Interviewer: What surface of the target does the binder cover?

Designer: A largely helical face of an acyl carrier protein from a Gammaproteobacteria bacterium, with a hydrophobic patch ringed by charged residues. The binder is an antibody Fv. Every structure and binding outcome here is a computed prediction, not a measurement.

Interviewer: The target sequence is: MSQQIEDYIVTHIAERRGIAEGEVDRQADMFENGYIDSLAVFNMILLLEERFGVRLTEQTLVDPSIYTVHGLAATIGRQIAGT

The starting binder is: VH: QVQLVQSGAEVKKPGSSVKVSCKASGGFSSRDIISWVRQAPGQGLEWMGWILLRWSGKNYAQKFQGRVIITADESSNTAYMELNSLKSEDTAVYYCAKNLNEDEDDDYYDITPALGIWGQGTMVTVSS VL: DIVLTQTPLSLPVSLGDQASISCRSSQSHPKSNGSGLLHWYLQKPGQSPKLLIYKVSNRASGVPDRFSGSGSGTDFTLKISRVEAEDLGVYFCSQEGKFPTVTFGAGTKLELK

Predicted starting complex, target first:
């Protein structure tokens, strides 16, 4: 499940930025590497909520781990498991 | 055409609190980010924090952490900023501002990060 | 946190002059391919700030084309091709950081000589 979520995020980043999927570092900070703009993480979260049928909370939004592909996917995976 | 209308000027004593309101005439969207910015007399702009309405997600500038509370009431289309333990250096005009939305992309929503719409400002004076 | 340094802090001009205001960021966004997170605001005397330029070079609705923004990396410039009386006031740059924190420059006062 978490790998499936990671793959979805990587495909979106690659398409949006015009780069190859293999160029996306899943452990790197997405903002620092220019994969997402300042507020774009929230737009990504909206897409993930719709795609995977989950609802994140305010507590999750302050978690710095959501700024990596791996960390965001793990967070979404935990929300799916908790339903 | 969204308009942000703020509550009126206030005079406060040191140690008290103030709560400034910011009403959106066209209502708020769940994707709106409402920021609060202050300006002391003769000084520049200082960001205090924001609220993202969809999740009530908040982020405060470190300087104000522990003293500021930013909230919103969707039923009244009003955002609030409360500043506690007021000091004379908190004398300033307090602005609310809303992000500029350019969200026409069906595949990916872009929230524009710039503060496109500003309220008229609320003067808060802290004096003994 | 990002620090924005504006120069000059005061810019005396005559009407009709060109004006150029600089904003330098303490941090470069390494993947900001011309879409940088830097914005410009004008505050006229007694008024709220107004957005002029967003994402380095995009004019906000209703902003005359005599205003232009440019720059990349850490160095950004706002230019006014022909200063008019309505352009007088204080210009602020701003930039977002991660967790979108917001930083403003100290301001540049555009004033008559």
């Amino acid at each position: 499940m978490s790998q499936q979520i990671e793959d979805y995020i990587v495909t979106h980043i690659a398409e949006r930025r015009g780069i190859a999927e293999g160029e996306v570092d899943r452990q790197a900070d997405m903002f620092e590497n220019g994969y997402i703009d300042s507020l774009a993480v929230f737009n990504m979260i909206l897409l993930l909520e719709e795609r995977f049928g989950v609802r994140l909370t305010e507590q999750t939004l302050v978690d710095p781990s959501i700024y990596t592909v791996h960390g965001l996917a793990a967070t979404i995976g935990r929300q799916i498991a908790g339903t | 055409q969204v308009q942000l209308v703020q509550s009126g000027a206030e005079v406060k004593k040191p140690g008290s609190s103030v709560k400034v309101s910011c009403k959106a005439s066209g209502g708020f969207s769940s994707r709106d980010i409402i920021s609060w910015v202050r300006q002391a007399p003769g000084q520049g702009l200082e960001w205090m924090g924001w609220i993202l309405l969809r999740w009530s997600g908040k982020n405060y500038a470190q300087k104000f952490q522990g003293r500021v509370i930013i909230t919103a009431d969707e039923s009244s289309n009003t955002a609030y900023m409360e500043l506690n333990s007021l000091k004379s250096e908190d004398t300033a005009v307090y602005y609310c501002a809303k992000n500029l939305n350019e969200d026409e992309d069906d595949d990916y929503y872009d929230i524009t990060p710039a503060l496109g719409i500003w309220g008229q400002g609320t003067m808060v004076t802290v004096s003994s | 946190d990002i620090v924005l340094t504006q120069t000059p802090l005061s810019l005396p001009v005559s009407l009709g002059d060109q004006a150029s205001i600089s904003c330098r960021s303490s941090q470069s966004h390494p993947k900001s391919n011309g879409s940088g997170l830097l914005h410009w605001y004008l505050q006229k005397p007694g008024q709220s700030p107004k957005l002029l330029i967003y994402k380095v070079s995009n004019r906000a609705s209703g902003v005359p084309d005599r205003f232009s923004g440019s720059g990349s990396g850490t160095d950004f410039t706002l230019k006014i091709s022909r200063v008019e009386a309505e352009d007088l006031g204080v210009y602020f740059c701003s930039q977002e950081g991660k967790f979108p924190t917001v930083t403003f420059g100290a301001g540049t006062k555009l004033e008559l000589k």

Designer: HC and LC mark the binder's heavy and light chains, and residues without either label are the target's. Numbering runs sequentially along each chain.

Interviewer: Which way do HC D107I and LC F99M together shift affinity?

Designer: Neither way; predicted affinity is about unchanged. HC D107 only grazes L47, and isoleucine finds no steady partner. In CDR-L3, methionine keeps the phenylalanine's contact with Y67 but loses P64. The starting design remains the incumbent, our best so far and the base for each candidate until something beats it.

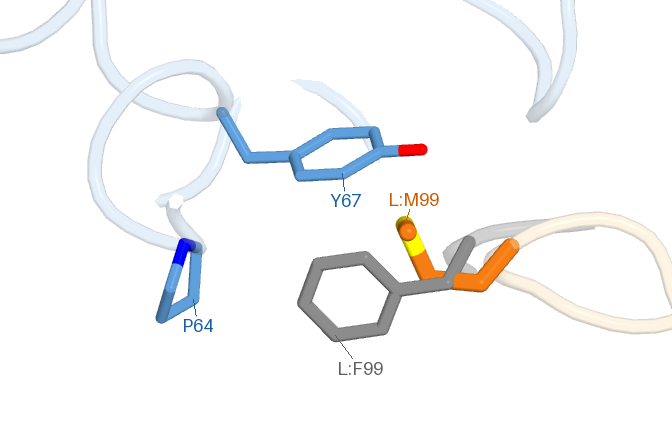
LC F99M is shown near P64 and Y67, with the old side chain gray, the new one orange and target residues blue. Each close-up shows one of several predicted models, with close polar atoms joined by dashes; the text follows the consensus of the predictions, so the two can differ.

Interviewer: Would LC K98Y with LC P100Y be a gain or a loss?

Designer: Neither, as modelled. LC Y98 trades a salt bridge to D29 for a hydrogen bond, keeping F31 but losing Y67. LC Y100 retains proline's packing and hydrogen-bonds to the S38 backbone, while HC Y109 loses its backbone bond to N43. These changes may cancel.

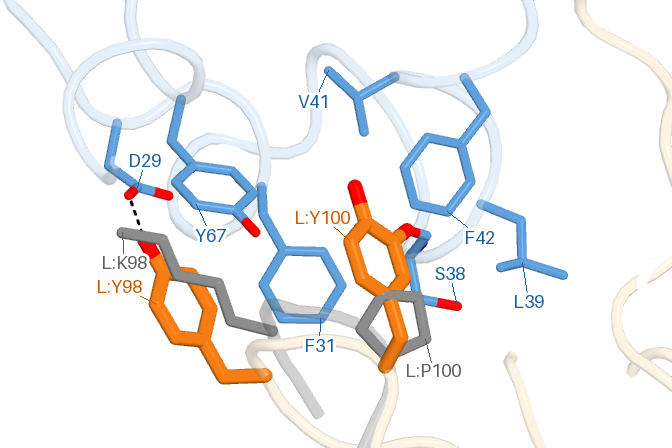
LC K98Y and LC P100Y appear with D29, F31, S38, L39, F42 and Y67.

Interviewer: Suppose I claim that HC Y109P with HC P113L beats the incumbent.

Designer: I disagree; predicted binding is about equal. In CDR-H3, HC P109 keeps the backbone hydrogen bond to N43 and adds packing there, while HC L113 rests on L39 as proline does.

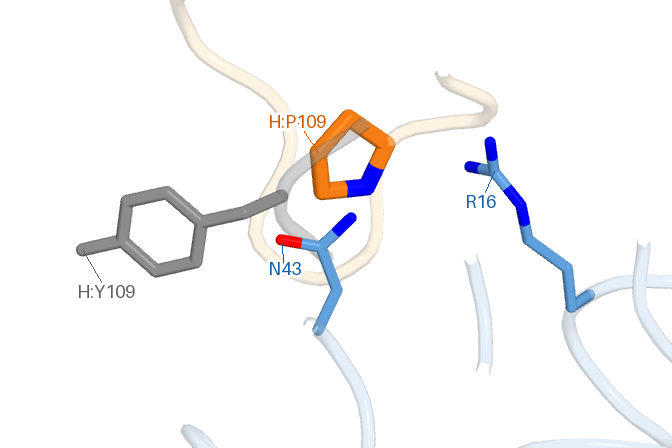
HC Y109P is shown with R16 and N43.

Interviewer: Where does affinity go with HC I111P and LC L37F?

Designer: Downward, the prediction says. In the incumbent, HC I111 lies against L39 and N43, and LC L37 against F31 and S38. The candidate cannot be placed reliably. Proline may distort CDR-H3 or phenylalanine may crowd the interface, but neither swap can be singled out.

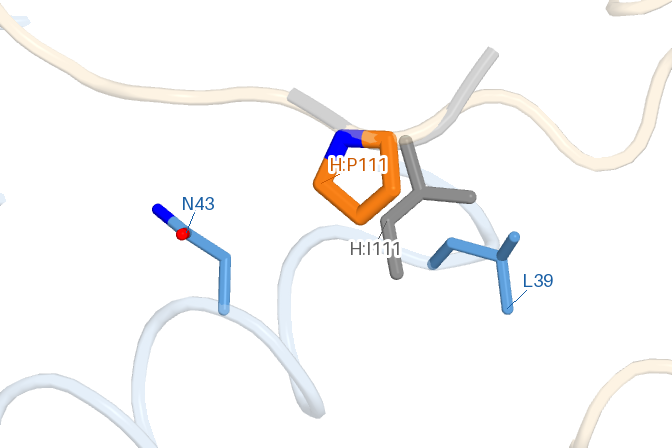
HC I111P appears with L39 and N43.

Interviewer: Is HC Y108F a gain or a loss?

Designer: Neither is predicted. Without its hydroxyl, the ring keeps H12 and exchanges R16 for A40. A backbone hydrogen bond to N43 passes from HC Y109 to HC F108, suggesting rearrangement without net benefit.

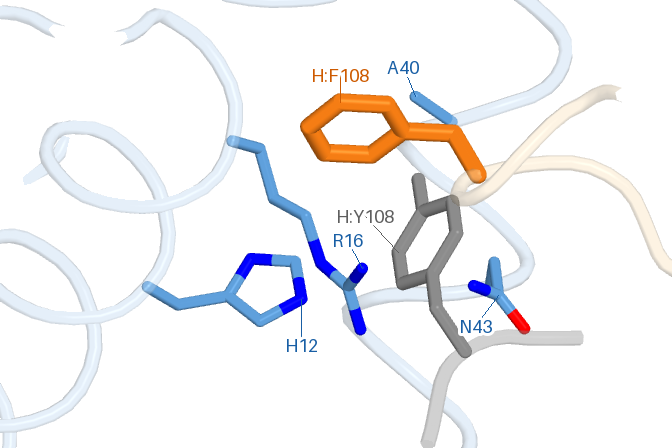
HC Y108F is shown with H12, R16, A40 and N43, with the old binder laid onto the new pose.

Interviewer: HC S56M with LC H29L makes a better binder. Agree or disagree?

Designer: Disagree; it is expected to bind worse. HC S56 originally brushes E58 and LC H29 leans on F31. Both polar side chains become hydrophobic, but without a dependable pose the cause stays unclear.

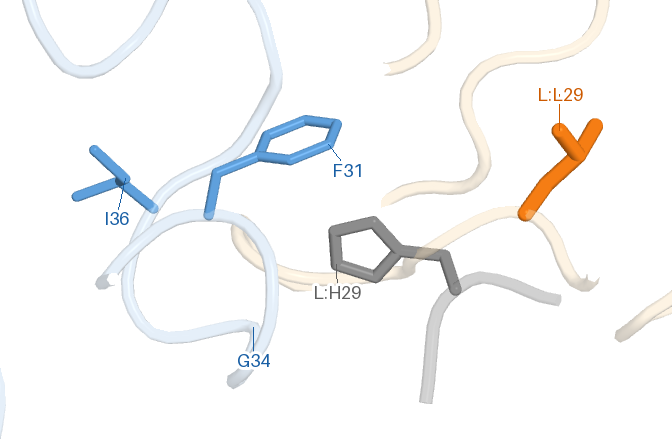
LC H29L is laid onto the earlier design's pose beside F31, G34 and I36.

Interviewer: How do HC L52F and LC K31Y move affinity?

Designer: Upward, by prediction. HC F52 sits on F42 as leucine does, now pairing two aromatics. In CDR-L1, lysine touches only N33, whereas tyrosine spreads across R17, G34, Y35, I36 and D37. That broader packing plausibly helps, though either swap could be responsible. Both enter the new incumbent.

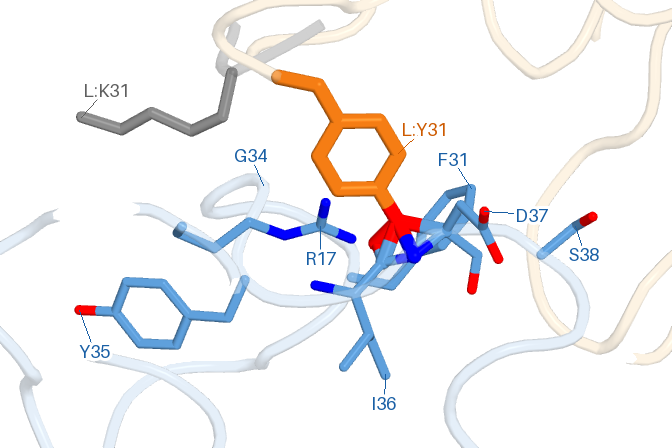
LC K31Y appears with R17, G34, Y35, I36 and D37.

Interviewer: Would HC S56N plus HC D110E help or hurt?

Designer: Neither, in the model. The asparagine hydrogen-bonds to E58, but HC K58 loses its salt bridge to that same residue, perhaps an even trade. HC D110 skims N43, and the longer glutamate only skims R16 and N43.

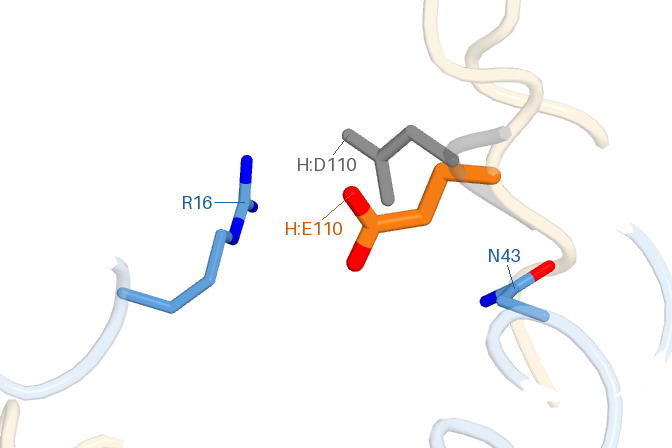
HC D110E is shown with R16 and N43.

Interviewer: Say LC E96D improves on the incumbent. Do you agree?

Designer: No; predicted binding is far worse. This CDR-L3 glutamate rests against S38, and the aspartate candidate has no trustworthy pose. The charge is the same, so the extra carbon probably matters, either for reaching the target or for supporting the loop.

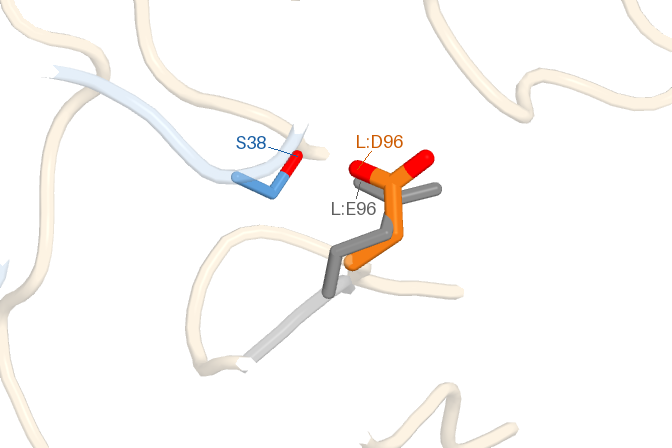
LC E96D is laid onto the earlier design's pose beside S38.

Interviewer: Which direction for HC Y108F with LC L37D?

Designer: Neither; computed affinity holds about level. The HC ring loses steady contact with H12, R16, N43 and L47. LC D37 hydrogen-bonds to S38 but sits near the target's like-charged D37, which gains a salt bridge to LC K55. The new polar contacts may offset the costs.

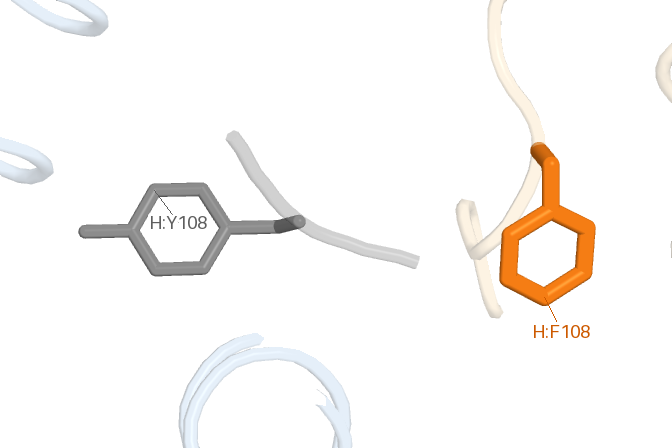
HC Y108F is shown with the old binder laid onto the new pose and no target residue close enough to draw.

Interviewer: Gain or loss for HC R54Q with LC N33E?

Designer: A predicted loss. In CDR-H2, glutamine keeps L46 but gives up arginine's salt bridge to E49, and relief from the nearby positive R55 apparently does not compensate. The LC swap also removes a faint contact with R17, so the bridge is only a likely explanation.

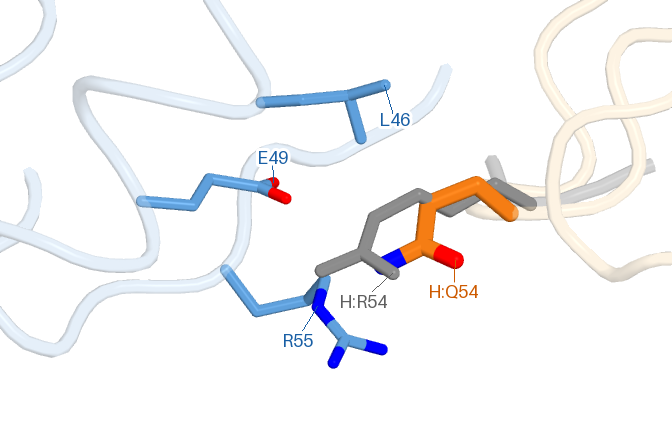
HC R54Q appears with L46, E49 and R55.

Interviewer: My claim is that HC G57L with HC L100G binds better.

Designer: Agreed, far better in the prediction. HC G57 hardly reaches E58 and L61, while leucine there settles against F42 and L61, extending CDR-H2's hydrophobic coverage. HC position 100 has no steady target contact either way, though glycine could alter CDR-H3, so the credit cannot be divided. Both swaps carry forward, despite lost packing elsewhere, including HC I111 on L39.

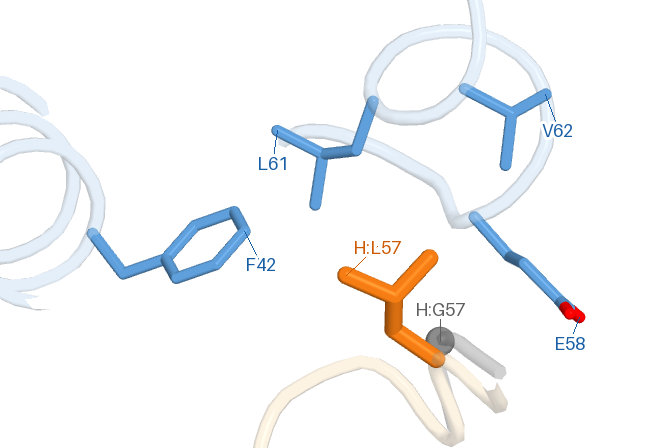
HC G57L is shown with F42, E58, L61 and V62.

Interviewer: Which way does LC P100Y alone shift affinity?

Designer: Upward, as computed, and it joins the incumbent. Proline touches S38 and L39; tyrosine touches just L39, but HC I111 regains its own contact there. Better burial of L39 may explain it. The same swap makes no clear difference alongside LC K98Y in the starting design, so context seems to matter.

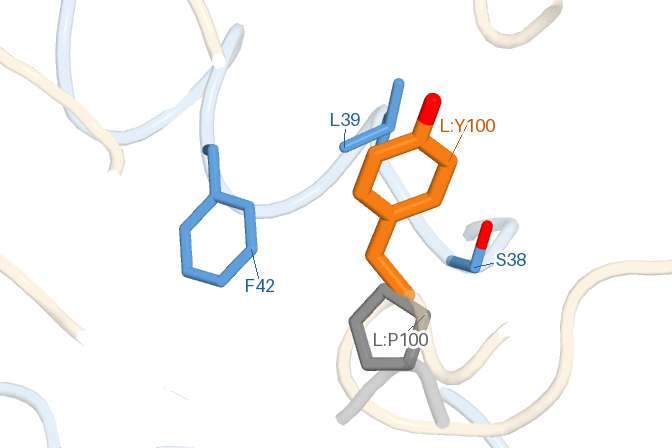
LC P100Y appears with S38, L39 and F42.

Interviewer: Does binding gain or lose from HC Y108F with LC N33D?

Designer: Neither, by prediction. The ring moves from L47 to H12, R16 and M44, and HC Y109 also leaves L47, apparently exchanging comparable surfaces. LC position 33 has no lasting target contact before or after.

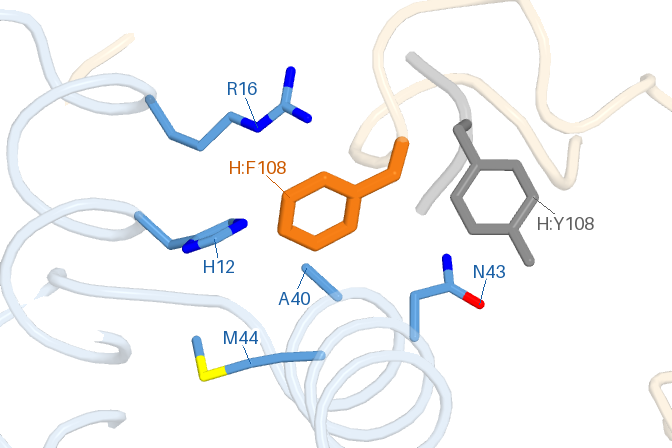
HC Y108F is shown with H12, R16 and M44, with the old binder laid onto the new pose.

Interviewer: HC D110E alone beats the incumbent. Agree?

Designer: Disagree; modelled binding is about equal. Aspartate now forms a salt bridge with R16, and glutamate preserves it, so either length seems to serve.

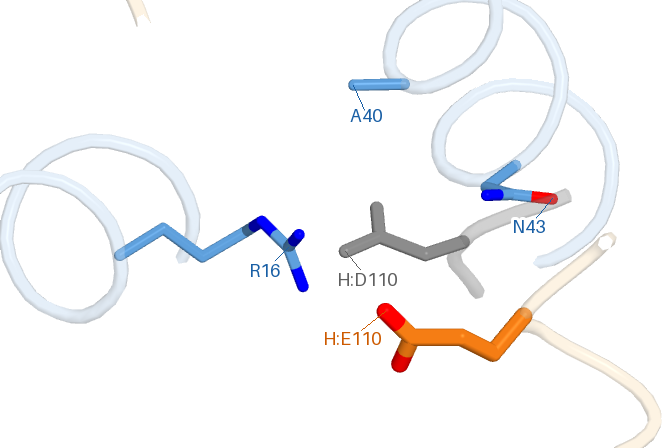
HC D110E appears with R16, A40 and N43.

Interviewer: Where do LC H29R and LC L37D take affinity?

Designer: It is expected to stay about the same. At LC position 29, neither histidine nor arginine steadily engages the target. LC L37D replaces packing on the target's D37 with a nearby like charge, and the contacts do not explain why that is tolerated.

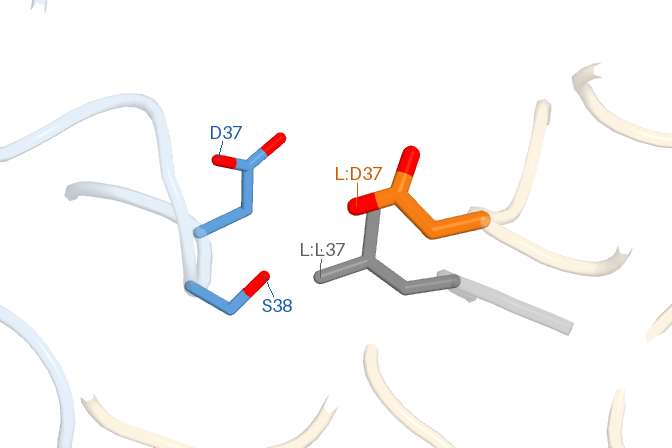
LC L37D is shown with the target's D37 and S38.

Interviewer: Which design is best overall?

Designer: The one carrying HC L52F, HC G57L, HC L100G, LC K31Y and LC P100Y. It is predicted to bind far better than the start, with moderate confidence in its interface.

Its sequence is: VH: QVQLVQSGAEVKKPGSSVKVSCKASGGFSSRDIISWVRQAPGQGLEWMGWIFLRWSLKNYAQKFQGRVIITADESSNTAYMELNSLKSEDTAVYYCAKNGNEDEDDDYYDITPALGIWGQGTMVTVSS VL: DIVLTQTPLSLPVSLGDQASISCRSSQSHPYSNGSGLLHWYLQKPGQSPKLLIYKVSNRASGVPDRFSGSGSGTDFTLKISRVEAEDLGVYFCSQEGKFYTVTFGAGTKLELK

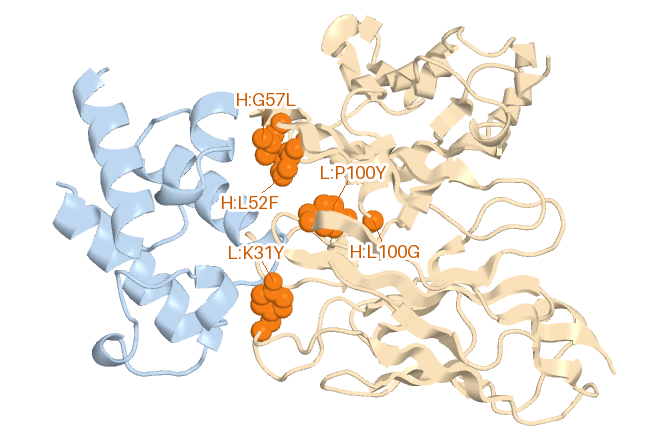
The whole final complex shows the target in pale blue, the binder in pale orange and side chains changed from the start as orange spheres.

Interviewer: What does this target want from a binder?

Designer: The predictions favor aromatic and aliphatic cover for its hydrophobic patch. HC W50, HC F52, HC W55 and HC L57 surround F42, with HC W55 also reaching I45, L46 and L61. HC I33, HC I111, HC P113 and LC Y100 gather around L39, while LC Y31 covers I36 and D37.

At the rim, they favor complementary charges: HC R54 with E49, HC K58 with E58, LC K98 with D29, and either acid at HC position 110 with R16.

They argue most strongly against shortening LC E96. Also avoid HC I111P with LC L37F, HC S56M with LC H29L, and HC R54Q with LC N33E, although blame within each pair is unresolved. Extra hydrogen bonds bring no predicted advantage here when they come at the expense of existing contacts.